The binder covered a largely helical surface of an ABM domain-containing protein from Actinomycetota. One helical stretch offered acidic side chains interspersed with alanines, threonines and a leucine, while a second contributed a proline, a histidine and two arginines.

The target sequence was: MFALLVRFSVRAGHEDAFDTLVAETLAAITTGEPDTIVYASHTQAGEPSVRVFYECYRNHDAFQAHEAAPHTRRFLAERAQHLASPPQVLTLTPVAGAIDGRPLRGDGAAR

The binder was a nanobody of 121 residues, starting from this sequence: QVQLQESGGGLVQPGGSLRLSCAASGFSDRNAVLSWVRQAPGEGREWVSEIIPRDDSTYYADSVKGRFTIARDNVKNTLYLLMDSLKSDDTAVYYCAKVDIENYYVGAIYWGQGTQVTVSS

This is the structural model for those sequences.
């Protein structure tokens, strides 16, 4: 499995527009990306203009498919007008996890 | 509950055209994403096109851009996919989908039953 943690600093007053863009992107992910395991946006307590994404992909090929998708390219192009600064990205290797009480399975070959 | 029904599929020669239709209530909802997704035999789903009712913006997979057009008719509650210059690679079952957006969450996801498109000489 392959994962990201991404921190966005959203321009003040742009939070609703950013969240709308994300929801529209998520809608396309749910219908078109069966190998995207988690794609989740979070607020950070005390930071109303921050969003933190956790993203988890079945393998690197799934991440590449997500990156190539037109809805992702739209998000990457359109998000810039809503951001106060470049996103901070942490690339993660999942060690252990569970979703809905089921373990996430690592695939050593997908590393 | 929203029920989606596709129609307009069939057998067509390469270079031909088809218009797919998907009828459903709720296609006038501004807080949704409407899309076409296809699946060839033995393959995973491939996202084809979407329209965003909030601003009527449209997006296409690179494999269909310039050949396919997504449109909607709010009076008839119908989503269309106009397919021109069809190729054998376009052979698949085509599904329409509606994804609700509620308070910036992805809500309910509705799928149609699918309509077969076959492109062969």
């Amino acid at each position: 499995m392959f994962a990201l943690l991404v921190r966005f600093s959203v321009r003040a007053g742009h939070e609703d527009a950013f969240d709308t863009l994300v929801a529209e992107t998520l809608a396309a992910i749910t219908t078109g990306e069966p190998d995207t395991i988690v794609y989740a946006s979070h607020t950070q307590a005390g930071e109303p203009s921050v969003r933190v994404f956790y993203e988890c992909y079945r393998n690197h090929d799934a991440f590449q498919a997500h990156e190539a998708a037109p809805h992702t390219r739209r998000f990457l192009a359109e998000r810039a007008q809503h951001l106060a600064s470049p996103p901070q990205v942490l690339t993660l290797t999942p060690v252990a996890g569970a979703i809905d009480g089921r373990p996430l399975r690592g695939d050593g070959a997908a590393r | 509950q929203v029920q989606l029904q596709e129609s307009g599929g069939g057998l067509v020669q390469p270079g031909g055209s088809l218009r797919l239709s998907c009828a459903a209530s709720g296609f006038s909802d501004r807080n949704a994403v409407l899309s076409w997704v296809r699946q060839a035999p033995g393959e995973g789903r491939e996202w084809v096109s979407e329209i965003i009712p909030r601003d009527d913006s449209t997006y296409y997979a690179d494999s269909v851009k310039g050949r396919f057009t997504i449109a909607r008719d709010n009076v008839k509650n119908t989503l269309y996919l106009l397919m021109d210059s069809l190729k054998s690679d376009d052979t698949a079952v085509y599904y329409c989908a509606k994804v609700d957006i509620e308070n910036y969450y992805v809500g309910a996801i509705y799928w149609g039953q699918g309509t077969q498109v076959t492109v062969s000489s």

All structures and outcomes described here were computed, and binding was never measured. Residues are numbered sequentially along each chain, without an antibody numbering scheme. Each swap was made in the binder and judged against the parent, meaning the best design up to that point.

## Variant 1: I101V

I101, in the binder's CDR3 loop, rested against target A23 and E24. Predicted binding was reduced after the swap to valine. The variant could not be placed reliably on the target, so its contacts were unknown. Valine keeps the branched shape of isoleucine but is one carbon smaller, which suggested that the extra reach mattered.

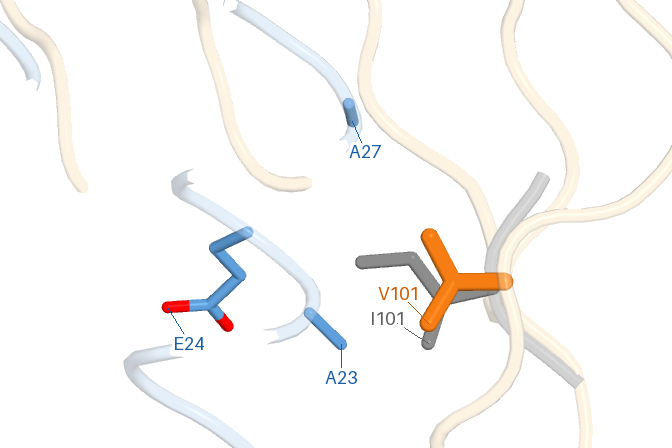
I101V is shown beside target A23, E24 and A27, with the old side chain gray, the new one orange and target residues blue. Only one of the repeated predictions is pictured each time, with dashes for its possible hydrogen bonds; only those that persist from model to model count as bonds in the text.

## Variant 2: S57Q

S57 in CDR2 only grazed target R74. Glutamine at this position was predicted to disfavor binding. No dependable complex emerged, and although a longer side chain may have crowded the interface, the faint original contact explained little.

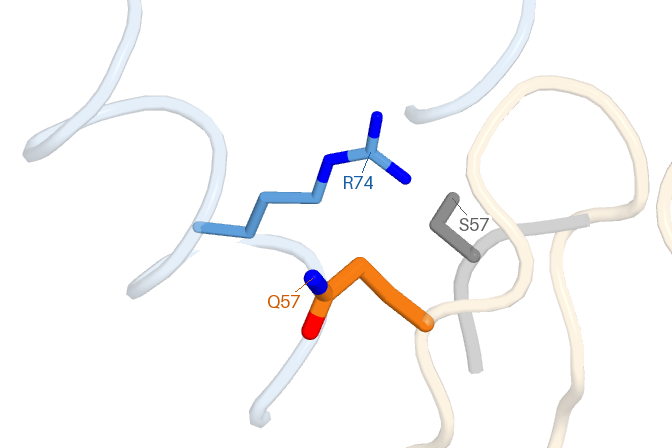
S57Q is shown with target R74.

## Variant 3: V33K

V33 in CDR1 lay against target E24 and A27. The V33K variant was expected to bind less tightly than the parent, and its placement was uncertain. Lysine can pair with glutamate, but a long, charged chain probably fitted poorly where a compact valine had met the methyl group of target A27.

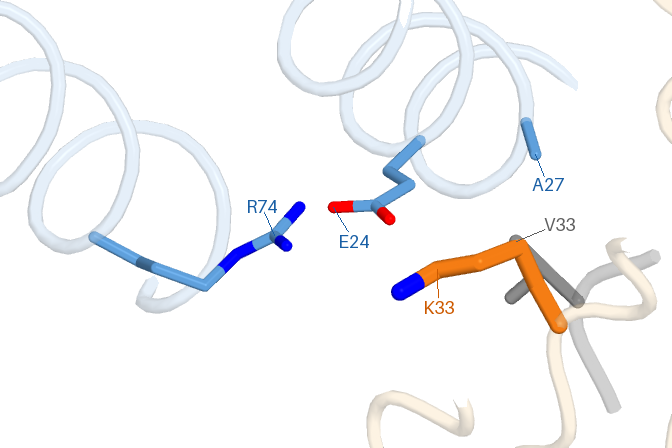
V33K is shown with target E24, A27 and R74.

## Variant 4: I109D

I109 in CDR3 leaned on target T30. The swap to aspartate was a predicted loss for binding. The new contacts could not be assigned, but a likely cost was the exchange of a nonpolar surface for a carboxylate, which strongly prefers to stay in water.

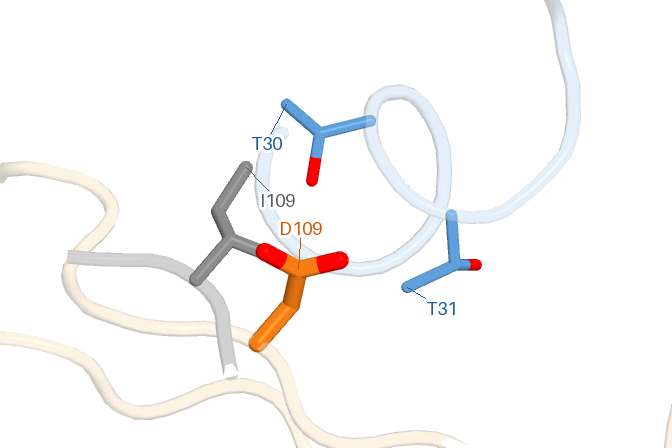
I109D is shown near target T30 and T31.

## Variant 5: V106A

V106 in CDR3 sat against target L26 and T30. Computed binding fell after the swap to alanine, and the binder had no well-defined position. Removing two methyl groups presumably left the side chain too short to cover this patch.

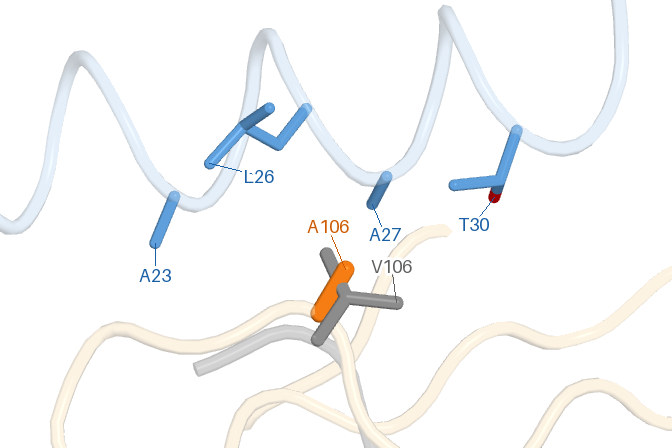
V106A is shown with target A23, L26, A27 and T30.

## Variant 6: I101N

Asparagine replaced the binder's I101, the neighbor of target A23 and E24. The swap strongly disfavored predicted binding and gave no trustworthy complex. Asparagine is close to isoleucine in size, but its amide needs hydrogen-bond partners. The larger penalty than with valine suggested that nonpolar character mattered even more here than exact length.

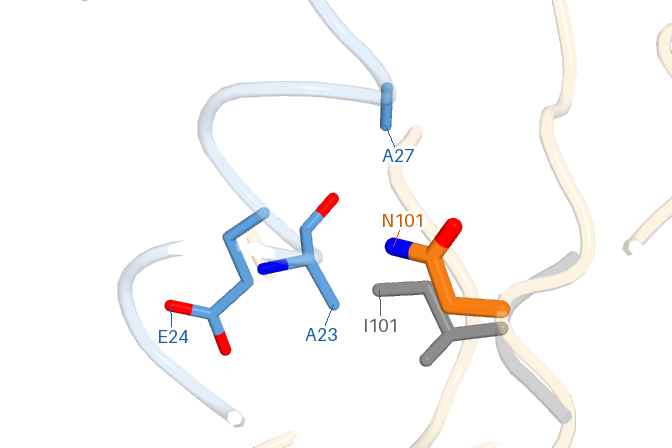
I101N is shown laid onto the parent's pose, beside target A23, E24 and A27.

## Variant 7: I101Y

The same isoleucine, lying over target A23 and E24, was next exchanged for tyrosine. This variant was predicted to bind less tightly than the parent, with its orientation unresolved. The ring may have been too bulky. Smaller, polar and larger replacements had all fared worse, pointing to a close fit for isoleucine.

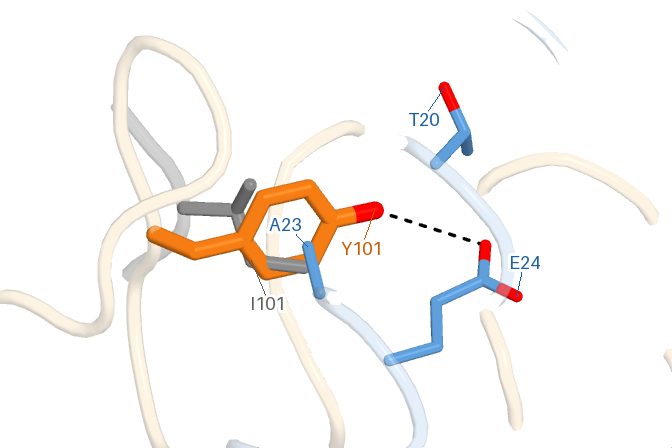
I101Y is shown with target T20, A23 and E24.

## Variant 8: R54K

R54 in CDR2 touched target T20 and formed a salt bridge with E24, while lying near the like charge of target R74. R54K was a loss for modelled binding, and no reliable contacts could be read. Because lysine retains the positive charge, the reach or broader hydrogen bonding of arginine seemed to matter. The starting design was still the parent.

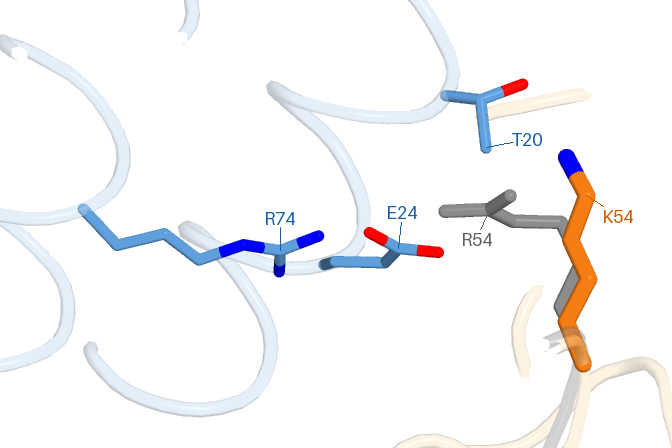
R54K is shown with target T20, E24 and R74.

## Variant 9: Y59D

Y59 in CDR2 lay along target R74 and made a hydrogen bond to it. Predicted binding improved after the swap to aspartate. D59 made only glancing contact with target P70, H71 and R74. No salt bridge appeared at this position, but a negative charge may have suited the positive region around target R73 and R74 better than the ring did. Y59D was carried forward in the new parent.

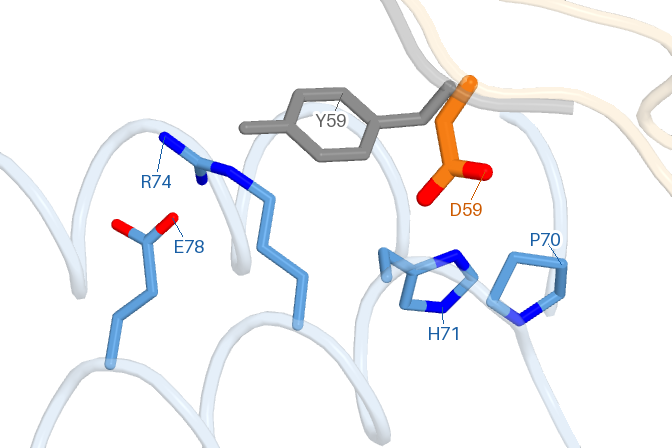
Y59D is shown with target P70, H71, R74 and E78.

## Variant 10: V106I

In this parent, the binder's V106 rested on target L26 alone. Isoleucine here was computed to favor binding. I106 kept the contact with target L26 and also reached A27 and T30. Taken with the loss from alanine, this suggested that the patch rewarded fuller nonpolar coverage. V106I joined Y59D in the parent.

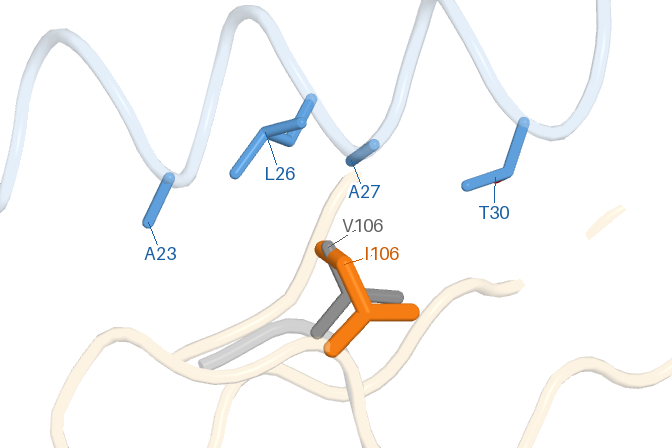
V106I is shown with target A23, L26, A27 and T30.

## Variant 11: Y105R

Y105 in CDR3 had no persistent contact with the target. The Y105R variant was expected to bind more tightly than the parent. R105 found no lasting partner either, so direct contacts did not explain the gain. Longer-range attraction to the acidic helix or an effect on loop shape was possible. The parent now carried Y59D/Y105R/V106I.

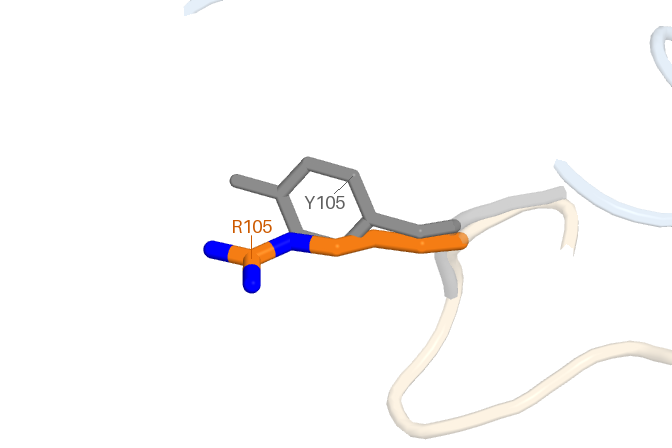
Y105R is shown with no target residue close enough to be drawn.

## Variant 12: I109V

The binder's I109, still against target T30, was shortened to valine. The swap was about neutral for predicted binding. V109 merely brushed target T30, and the binder's I106 lost its own contact with that threonine. A slightly smaller nonpolar residue appeared tolerable here, but the swap was not kept.

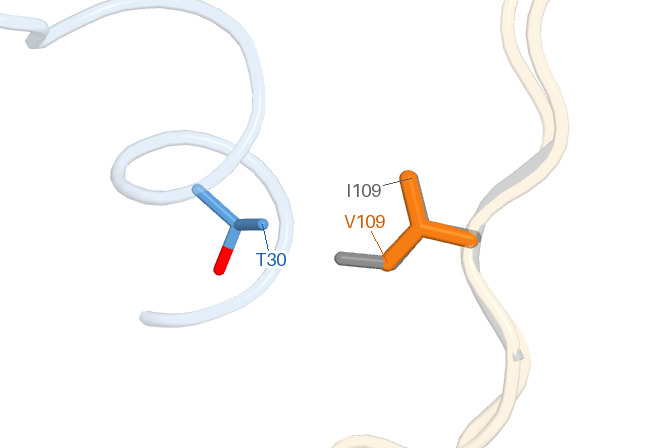
I109V is shown with target T30.

## Variant 13: Y104H

Y104 in CDR3 lay across target D16, D19 and T20, with a hydrogen bond to D16. Computed binding was essentially unchanged after the swap to histidine. H104 still met target D16 and D19, and its hydrogen bond went to T20 instead. Elsewhere, binder W47 gained contact with target A28, while binder R54 and I106 lost contact with target T20 and A27, respectively. One polar ring apparently could stand in for another. The parent retained tyrosine.

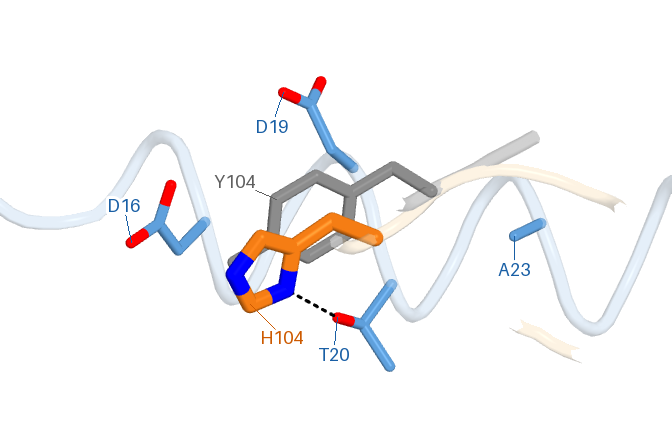
Y104H is shown with target D16, D19, T20 and A23.

## Variant 14: V99Y

V99 in CDR3 sat directly against target A27. Tyrosine at this position was predicted to disfavor binding strongly, and the complex could not be modelled with confidence. Contact with an alanine implies a close approach to the helix, so there was probably little room for a large ring.

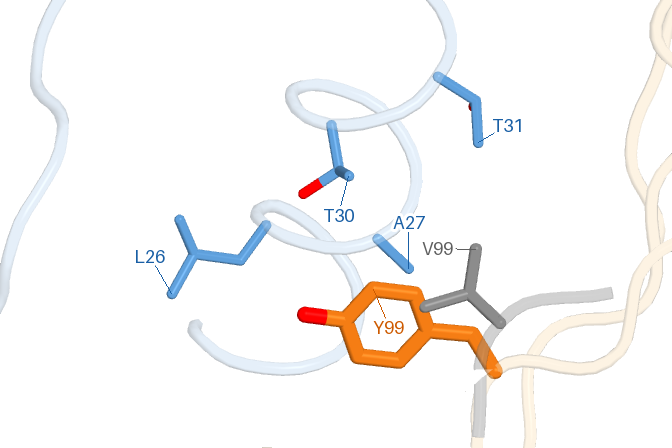
V99Y is shown with target L26, A27, T30 and T31.

## Variant 15: D55T

D55 in CDR2 made no sustained contact with the target. The D55T variant was expected to bind about as well as the parent. T55 also lacked a regular partner, although binder E50 gained a salt bridge with target R74, and binder R54 no longer lay near that arginine. These seemingly helpful shifts brought no clear net benefit, and the parent stayed as it was.

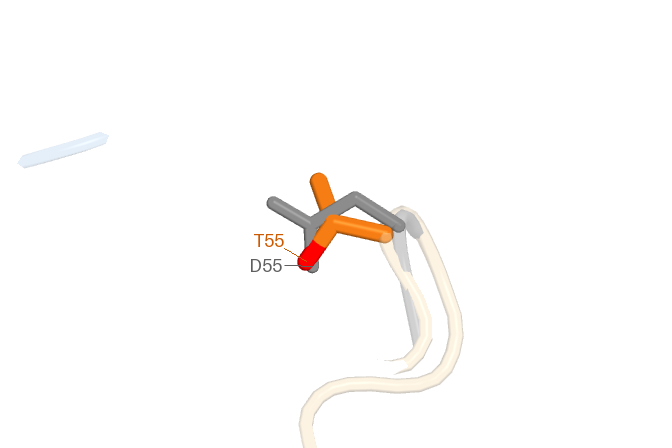
D55T is shown without target residues, none being near enough to draw.

## Variant 16: R54K

Lysine was tried again at binder position 54, now in the Y59D/Y105R/V106I parent, where arginine still touched target T20, paired with E24 and lay near R74. The swap was again a predicted loss for binding. K54 kept the salt bridge to target E24 and was no longer close to R74, but it gave up the contact with T20. Arginine therefore seemed to contribute surface contact as well as charge, and it was retained.

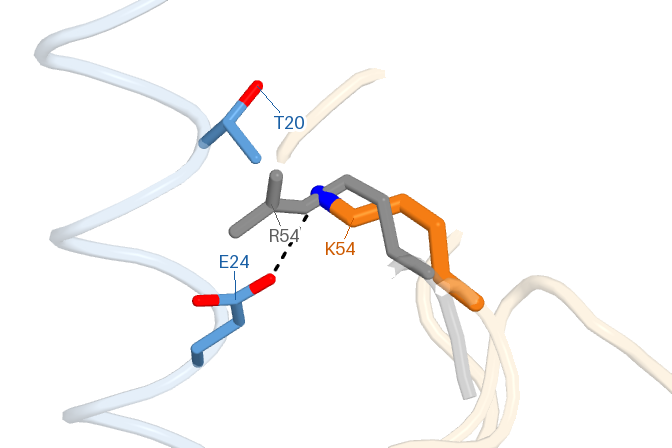
R54K is shown with target T20 and E24.

## Variant 17: I109S

Serine replaced the binder's I109, which had contacted target T30. Modelled binding was reduced after the swap. S109 had no stable contact with the target, and binder I106 also lost touch with target T30. Since that second change had accompanied the neutral valine swap too, the likelier cause was the loss of nonpolar bulk at position 109, consistent with the aspartate result.

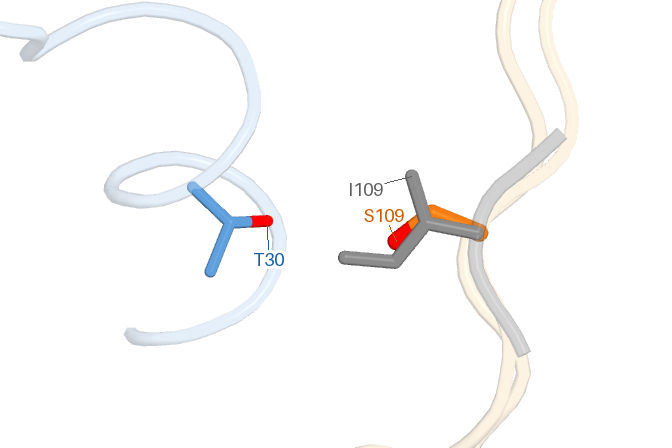
I109S is shown with target T30.

## Variant 18: S35I

S35 in CDR1 just reached target T31. Isoleucine here had a roughly neutral influence on predicted binding. I35 settled against target A27 and T31, and binder W47 gained contact with target A28, but binder I106 lost target T30. New packing in one place may have been offset by disturbance in another. The swap was not carried forward.

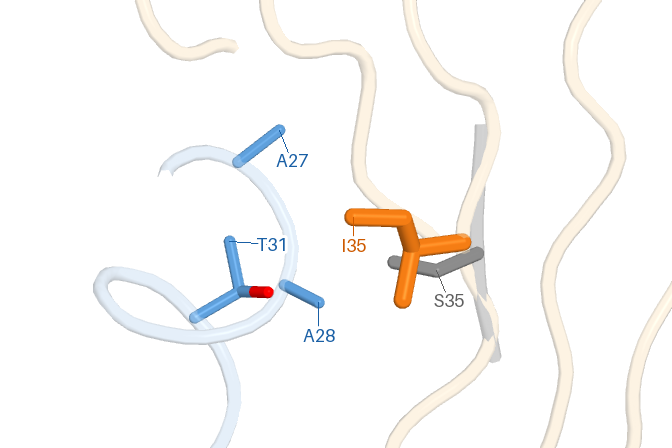
S35I is shown with target A27, A28 and T31.

## Variant 19: A97G

A97, at the base of CDR3, lightly touched target T31. The A97G variant was predicted to bind less tightly than the parent. G97 had no consistent target contact, binder D59 settled against target P70, and binder I106 lost target T30. These small shifts did not clearly account for the result, though glycine may have loosened the base of the loop. Alanine was kept.

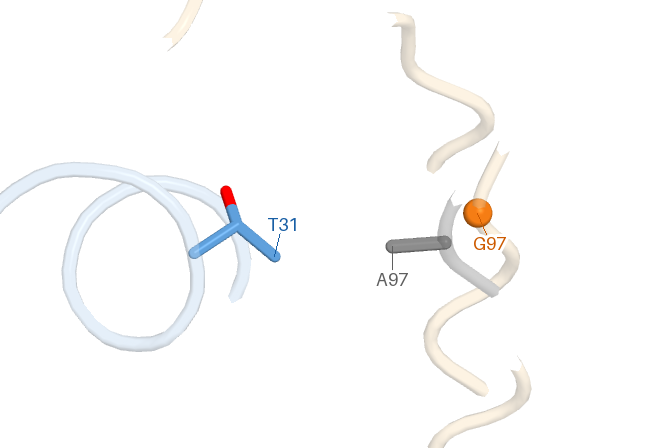
A97G is shown with target T31.

## The final design and the target's preferences

The best design was variant 11, carrying Y59D/Y105R/V106I. Its predicted binding was far better than that of the starting design, and its interface was modelled with confidence.

Its sequence was: QVQLQESGGGLVQPGGSLRLSCAASGFSDRNAVLSWVRQAPGEGREWVSEIIPRDDSTDYADSVKGRFTIARDNVKNTLYLLMDSLKSDDTAVYYCAKVDIENYRIGAIYWGQGTQVTVSS

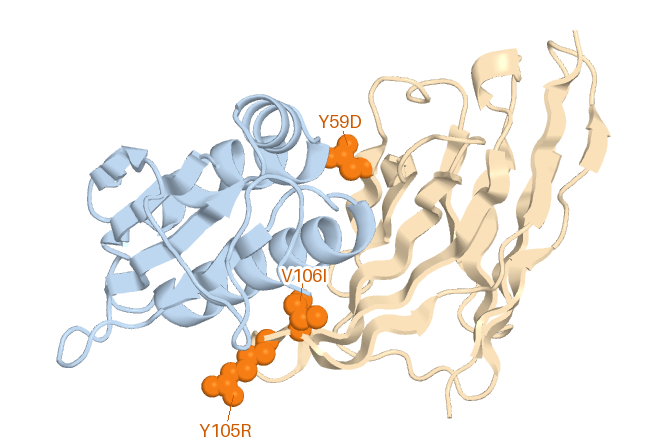
The final complex is shown with the target pale blue, the binder pale orange and the side chains changed by Y59D/Y105R/V106I as orange spheres.

Along the target helix from A23 to T30, the predictions favored branched, nonpolar binder side chains of closely matched size. Binder V33 and V99 met target A27, I101 covered target A23 and E24, and I106 spanned target L26, A27 and T30. Either isoleucine or valine served at binder position 109. The binder's I52, W47 and W111 added contacts with target E24, P70 and T31, respectively, but were never varied.

Around this core, the predictions favored polar and charged partners. Arginine was preferred to lysine at binder position 54, opposite target T20 and E24, and tyrosine or histidine suited position 104, near target D16. Facing the target's arginines, aspartate was preferred to tyrosine at binder position 59, while the unvaried binder D62 paired with target R73. Arginine was also favored at binder position 105, although no direct contact explained why.

The predictions argued against placing charged or polar groups in the nonpolar core, introducing a bulky tyrosine at binder position 99 or 101, and shortening the side chain at 101 or 106. Glutamine at binder position 57 and glycine at 97 were also disfavored. Overall, they favored a snug aliphatic fit against the helix, with complementary charges at its edges.